Biochemist: The target is a putative gamma-glutamylcyclotransferase from Draconibacterium.

Target sequence: MINVFVYGSLLFPEIADGLCGQTVKSEVATLKGFARVAIKGADYPAIIPMKNSEVKGKVLLHLNEKAIGLLAFYEGNEYKIVPVEVETDSLIINAIAFVWKAGYEFLEDFDWNKAQFKSESLEFYRDEIIPATVKEYYNQ

Starting binder: MKKTVREPDALGNRYEVEIERFDDYLEFRIYELDDDDDDDGRILEEYEFIIRFKKKGPRYRPVYQSKSSKGGRSVTARQVQSIARRALAEI

Structural biologist: All structures and binding outcomes here are computed, not measured.

Biochemist: Is complex formation favoured by the binder mutations p.Arg59Met/p.Pro62Lys/p.Ala77Gln/p.Gln79Arg?

Structural biologist: Strongly disfavoured, the prediction says. The binder shifts, and although Lys62 pairs with target Asp43, strand position 59 loses its salt bridge to target Glu120 and helix position 79 its hydrogen bond to target Glu78.

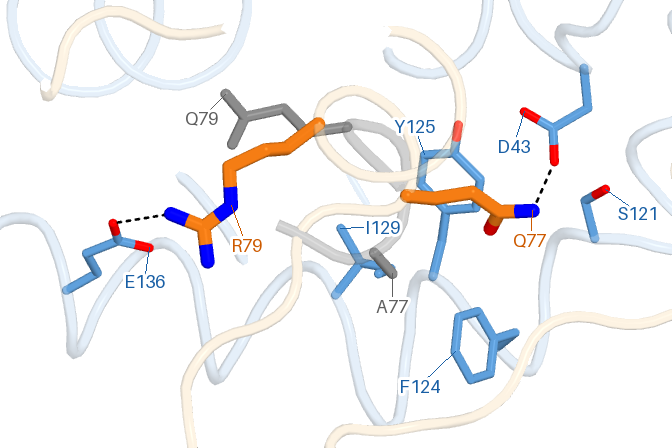
p.Ala77Gln/p.Gln79Arg near target Ile129 and Glu136, with the old binder overlaid on the new pose (old side chains gray, new orange, target blue). Only one of the repeated predictions is pictured each time, with dashes for its possible hydrogen bonds; some don't hold up in repeat predictions, and the text doesn't count them.

Biochemist: Is p.Asp9His/p.Ala77Met/p.Ser82Asp/p.Arg85Tyr likely to make the binder stickier?

Structural biologist: No, likely far less sticky, with no reliable pose. Helix residues 82 and 85 originally rest against target Ala42 and Gly41, where a carboxylate or ring may fit poorly.

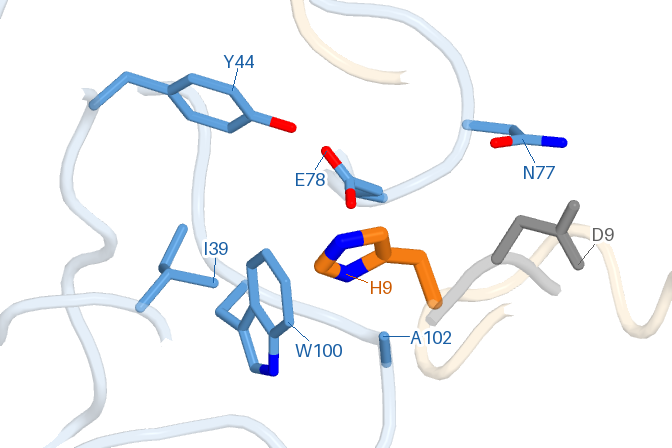
p.Asp9His overlaid on the earlier pose, near target Asn77 and Glu78.

Biochemist: Could p.Arg59Lys/p.Tyr64Trp/p.Arg73Leu/p.Arg78Lys give a tighter hold?

Structural biologist: No, a looser hold is predicted. Both lysines preserve salt bridges, but loop residue Leu73 cannot replace arginine's bonds to target Glu136 and the Phe73 backbone. Position 78 also loses its hydrogen bond to the target Glu75 backbone.

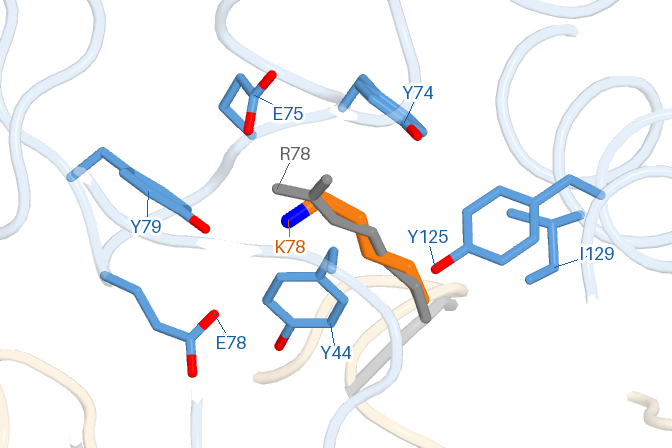
p.Arg78Lys among target Tyr44, Tyr74, Glu75 and Tyr125.

Biochemist: Does p.Pro8Thr/p.Ala77Leu/p.Arg78Lys/p.Ser82Ala favour the complex?

Structural biologist: It does in the model, and this becomes the working design. Loop residue Leu77 reaches target Ala132 as well as Ile129, while Lys78 keeps arginine's contacts. Thr8 largely withdraws from target Trp100 and Phe106; binder Ala10 now lies against them and hydrogen-bonds to the target Gly103 backbone.

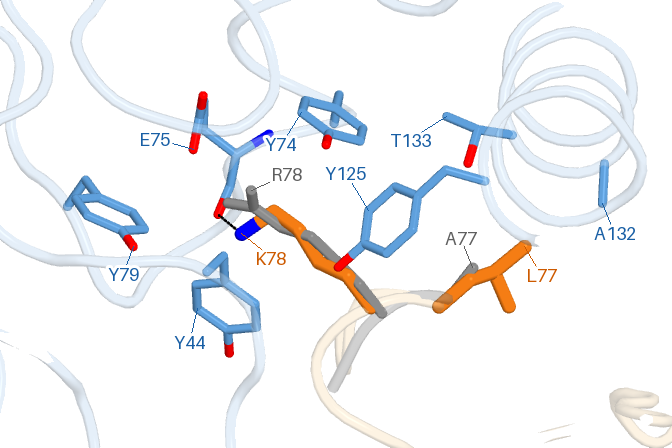
p.Arg78Lys/p.Ala77Leu near target Glu75, Tyr125 and Ala132.

Biochemist: Would p.Ala10Tyr/p.Arg61Asn/p.Pro62Trp/p.Tyr64Met make that design stickier?

Structural biologist: No, likely much less sticky. Tyr10 touches more of the target but gives up the Gly103 bond. On the strand, the shorter Asn61 loses target Ser119 and Glu120.

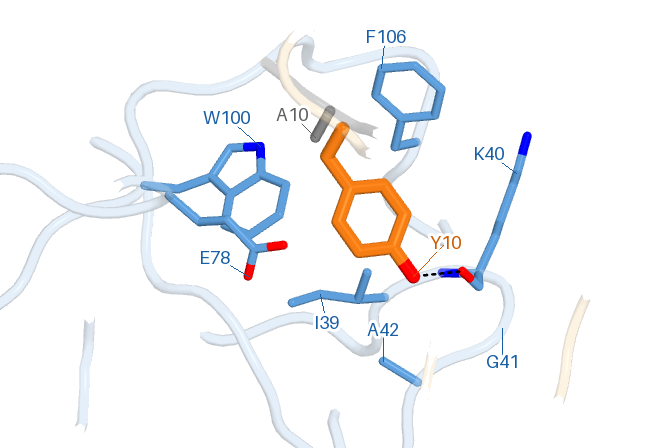
p.Ala10Tyr near target Ile39, Trp100 and Phe106.

Biochemist: Could p.Arg59Ile/p.Ala82Leu/p.Arg85Tyr/p.Arg86Glu tighten the hold?

Structural biologist: No, the expected hold is far looser, and the binder's placement is uncertain. Ile59 cannot pair with target Glu120, and Leu82 may crowd target Ala42.

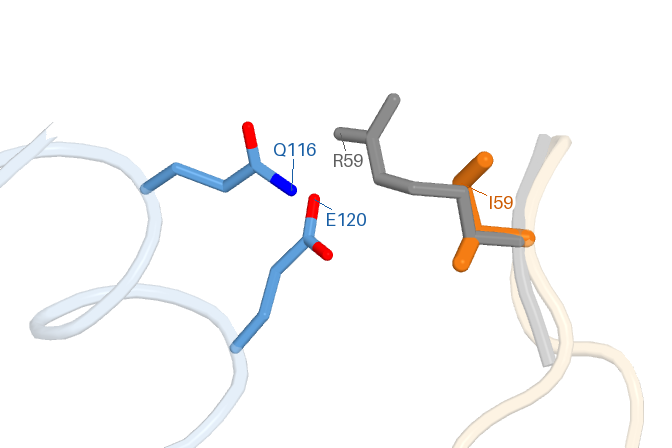
p.Arg59Ile overlaid on the earlier pose, near target Gln116 and Glu120.

Biochemist: Is association favoured by p.Leu11Ala/p.Gln79Ser/p.Gln81Phe/p.Arg86Leu?

Structural biologist: It is predicted to be heavily disfavoured. Helix residue Phe81 settles against target Phe124, Tyr125 and Ile129, but Ala11 and Ser79 only graze the target, and the bonds to target Lys40, Glu78 and Gly103 disappear.

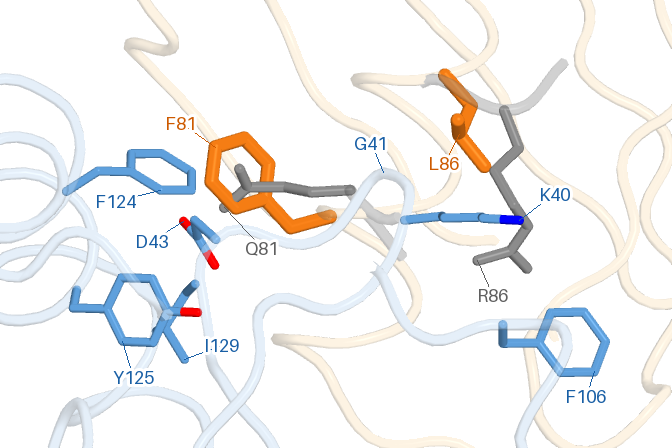
p.Gln81Phe/p.Arg86Leu near target Gly41, Phe124 and Ile129.

Biochemist: Is the binder stickier with p.Asp9Glu/p.Ala10Tyr/p.Arg61Gln/p.Lys78Ile?

Structural biologist: No, likely far less so. Ile78 still meets target Tyr44, Tyr74 and Tyr125 but has no charge for target Glu75. Tyr10 again forfeits the bond to target Gly103.

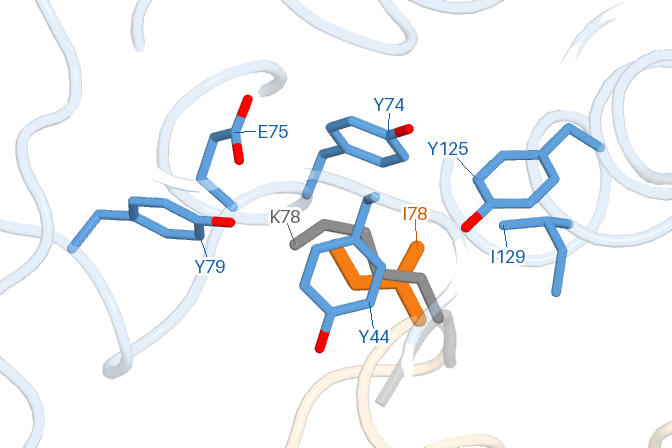
p.Lys78Ile among target Tyr44, Tyr74, Glu75 and Tyr125.

Biochemist: Might p.Arg61Ala/p.Gln65Asn/p.Leu77Val/p.Lys78Asn hold on more tightly?

Structural biologist: No, much more loosely by prediction, with no dependable pose. Every side chain shortens, and two positive charges facing target Glu120 and Glu75 vanish, so lost reach and charge are plausible causes.

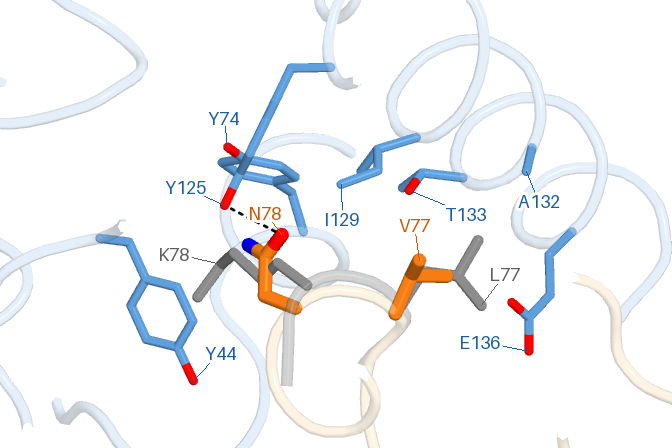
p.Lys78Asn/p.Leu77Val near target Tyr74, Tyr125 and Ala132.

Biochemist: Does p.Ala10Leu/p.Arg61His/p.Pro62Trp/p.Lys78Leu favour complex formation?

Structural biologist: The model strongly disfavours it and cannot place the binder with confidence. Leu78 might suit the target's tyrosines, but like isoleucine it cannot pair with target Glu75.

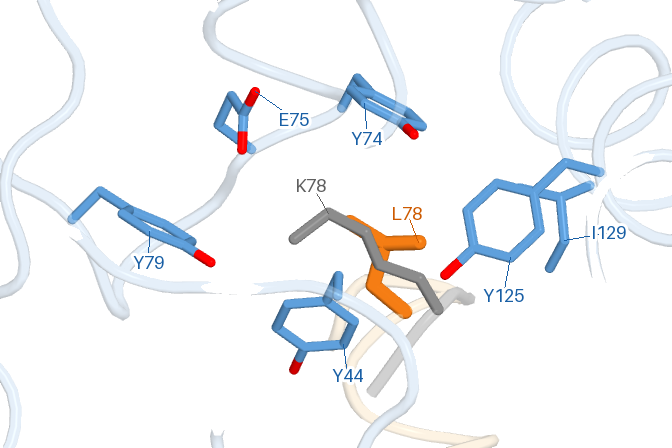
p.Lys78Leu near target Tyr44, Tyr74 and Glu75.

Biochemist: Should p.Thr8Val/p.Ala10Met/p.Lys67Asn add stickiness?

Structural biologist: No, it is likely less sticky. Met10 spreads over more target surface without the Gly103 bond. Strand position 67 loses its salt bridge to target Glu136, although binder Arg73 picks one up.

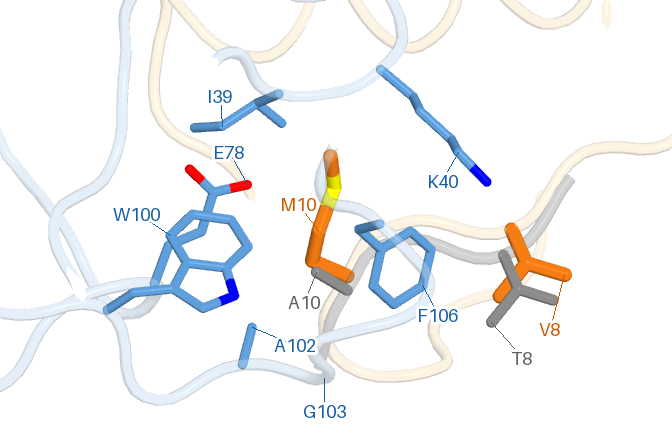
p.Ala10Met/p.Thr8Val near target Trp100, Gly103 and Phe106.

Biochemist: Could p.Leu11Asp/p.Tyr64Met/p.Leu77Arg/p.Arg86Asp strengthen the hold?

Structural biologist: No, a far looser hold is computed, without a trustworthy pose. Asp11 replaces a leucine lying against target Asn77 and Ala102, and may be repelled by nearby target Glu78, but the four effects cannot be separated.

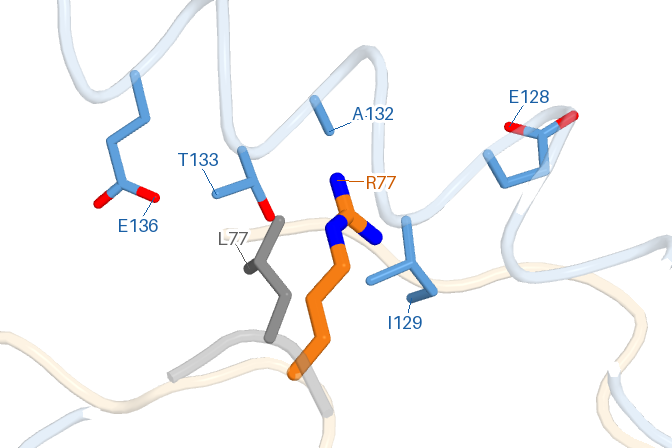
p.Leu77Arg overlaid on the earlier pose, near target Ala132 and Glu136.

Biochemist: Is the complex favoured by p.Ala10Leu/p.Arg61Ala/p.Leu77Ile/p.Arg86Lys?

Structural biologist: Sharply disfavoured in the prediction, again with uncertain placement. The changes at 77 and 86 are conservative, so I suspect the bulkier Leu10, or Arg61's lost contacts with target Ser119 and Glu120.

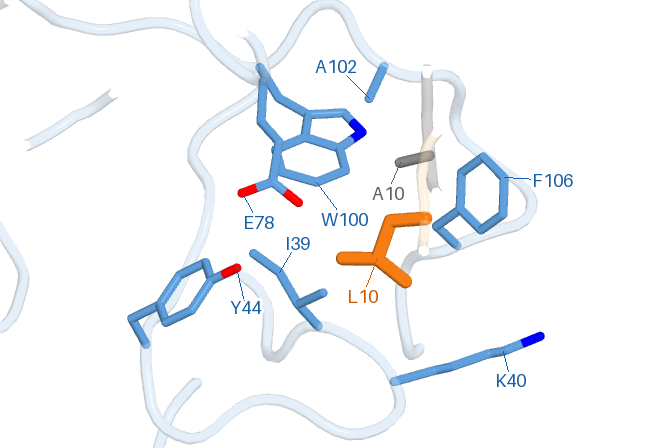
p.Ala10Leu near target Trp100, Ala102 and Phe106.

Biochemist: Is p.Ala10Pro/p.Arg61Phe/p.Pro62Leu/p.Thr76Ile likely to be stickier?

Structural biologist: No, likely much less sticky. Packing largely survives, but backbone bonds to target Gly103, Ser119 and Glu75 go. Pro10 has no amide hydrogen to donate, and Phe61 no polar tip.

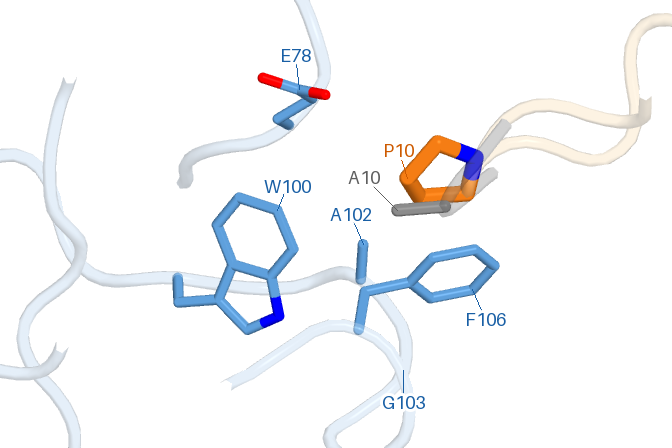
p.Ala10Pro near target Trp100, Gly103 and Phe106.

Biochemist: Would p.Leu11Phe/p.Arg61His/p.Gln65Arg/p.Thr76Ile give a firmer hold?

Structural biologist: No, a much looser one is expected. Loop residue Phe11 reaches target Lys101, but neighbouring Ala10 loses target Gly103. On the strand, Arg65 leaves target Phe124, and His61 bonds to the target backbone at Glu120 instead of Ser119.

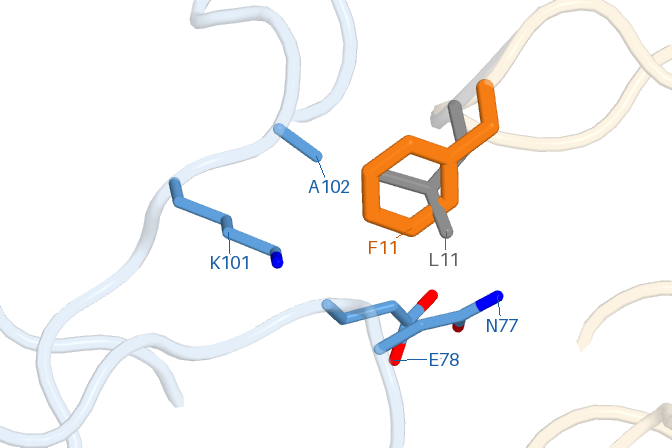
p.Leu11Phe near target Asn77, Glu78 and Lys101.

Biochemist: Does p.Arg14Pro/p.Val63Leu/p.Gln79Ala favour association?

Structural biologist: Yes, by prediction, making this the working design. Ala79 surrenders the hydrogen bond to target Glu78, while binder Ala10 now touches that residue and Arg85 bonds to the target Gly41 backbone. Strand residues 14 and 63 have little or no target contact, so the gain is hard to explain.

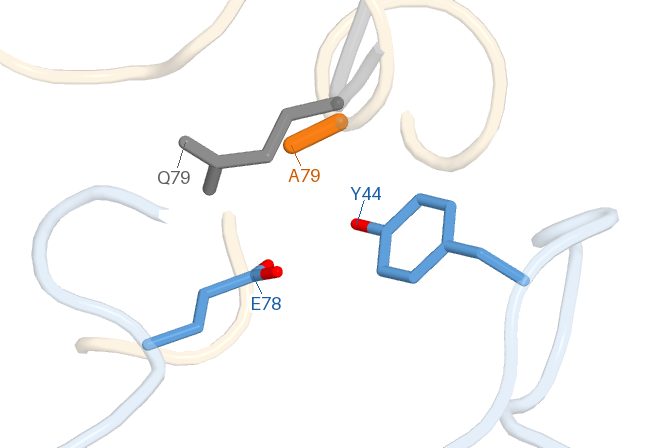
p.Gln79Ala near target Tyr44 and Glu78.

Biochemist: Will p.Leu11Ala/p.Pro62Ile/p.Gln81Glu/p.Arg86Asn make it stickier?

Structural biologist: No, likely far less sticky, and no convincing pose emerges. Glu81 would put negative charge near target Asp43 and Phe124, while Ala11 may be too short to reach target Asn77 well.

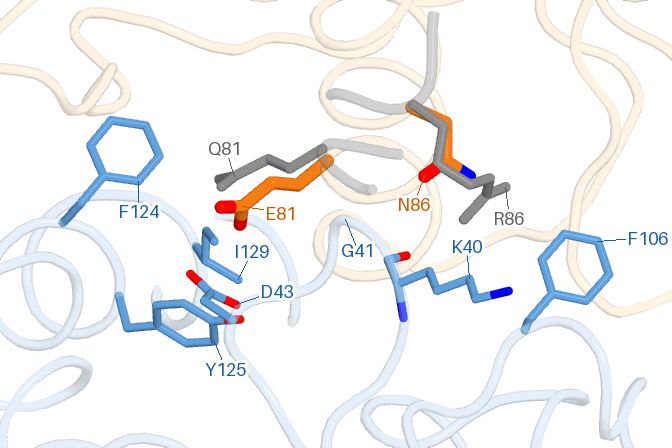
p.Arg86Asn/p.Gln81Glu overlaid on the earlier pose, near target Lys40, Asp43 and Phe124.

Biochemist: Could p.Leu11Val/p.Leu77Arg/p.Gln81Phe/p.Arg86Leu tighten the hold?

Structural biologist: Yes, a tighter hold is predicted, and all four are carried forward. Arg77 adds a salt bridge to target Glu136, Phe81 covers hydrophobic target Phe124 and Ile129, and Leu86 lies against target Lys40, Gly41 and Phe106. Val11 maintains contact with target Asn77. Arg77, Phe81 and Leu86 all appeared in losing rounds, so accompanying mutations evidently matter.

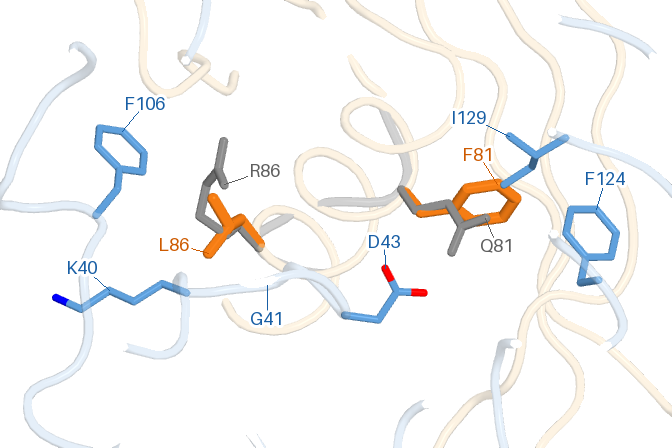
p.Arg86Leu/p.Gln81Phe near target Lys40, Phe106, Phe124 and Ile129.

Biochemist: Is complex formation favoured by p.Gln65Val/p.Arg73Lys/p.Arg77Leu?

Structural biologist: Disfavoured, according to the model. Val65 still touches target Phe124, and position 73 has no stable contact either way. That points to Leu77, which keeps target Ala132 but loses the Glu136 salt bridge, though the change is not isolated.

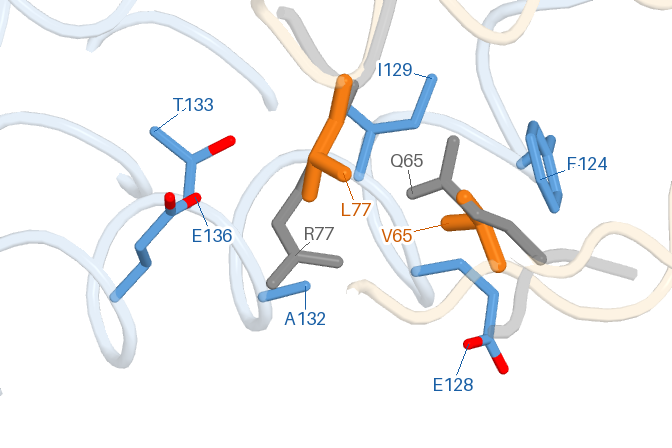
p.Arg77Leu/p.Gln65Val near target Phe124, Ala132 and Glu136.

Biochemist: Which design comes out best?

Structural biologist: The working design from round eighteen, which also carries the mutations of rounds four and sixteen. It has a confidently modelled interface and is predicted to bind far better than the start.

Final binder: MKKTVRETDAVGNPYEVEIERFDDYLEFRIYELDDDDDDDGRILEEYEFIIRFKKKGPRYRPLYQSKSSKGGRSVTRKAVFAIARLALAEI

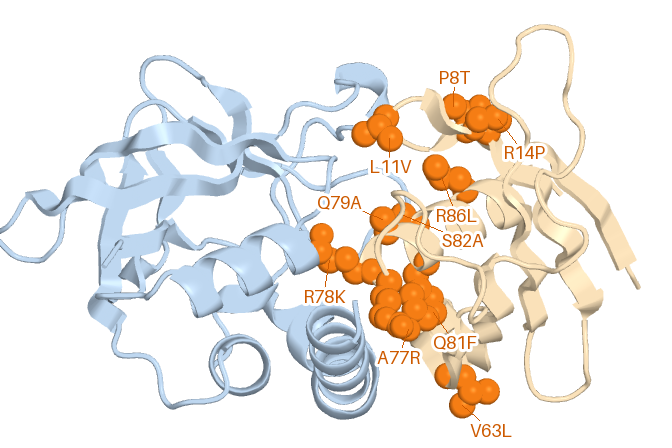
The final complex, target pale blue and binder pale orange, with side chains that differ from the start as orange spheres.

Biochemist: What does this target want from a binder?

Structural biologist: The predictions favour long, positive side chains facing its glutamates: Arg59 and Arg61 at target Glu120, Lys67 and Arg77 at target Glu136, and Lys78 at target Glu75, where its hydrocarbon stem also lies among tyrosines. They favour nonpolar cover, with Pro62 and Phe81 on target Phe124, Leu86 on target Phe106, and Val11 beside target Asn77. Small residues suit two spots: Ala10, whose backbone bonds to target Gly103, and Ala82 against target Gly41 and Ala42, beside Arg85's backbone bond to that glycine.

They argue against enlarging Ala10, replacing Arg61 or Pro62, neutralizing position 59 or 78, and adding acids at 11, 81, 82 or 86. Since mutations always came in groups, each preference remains an inference.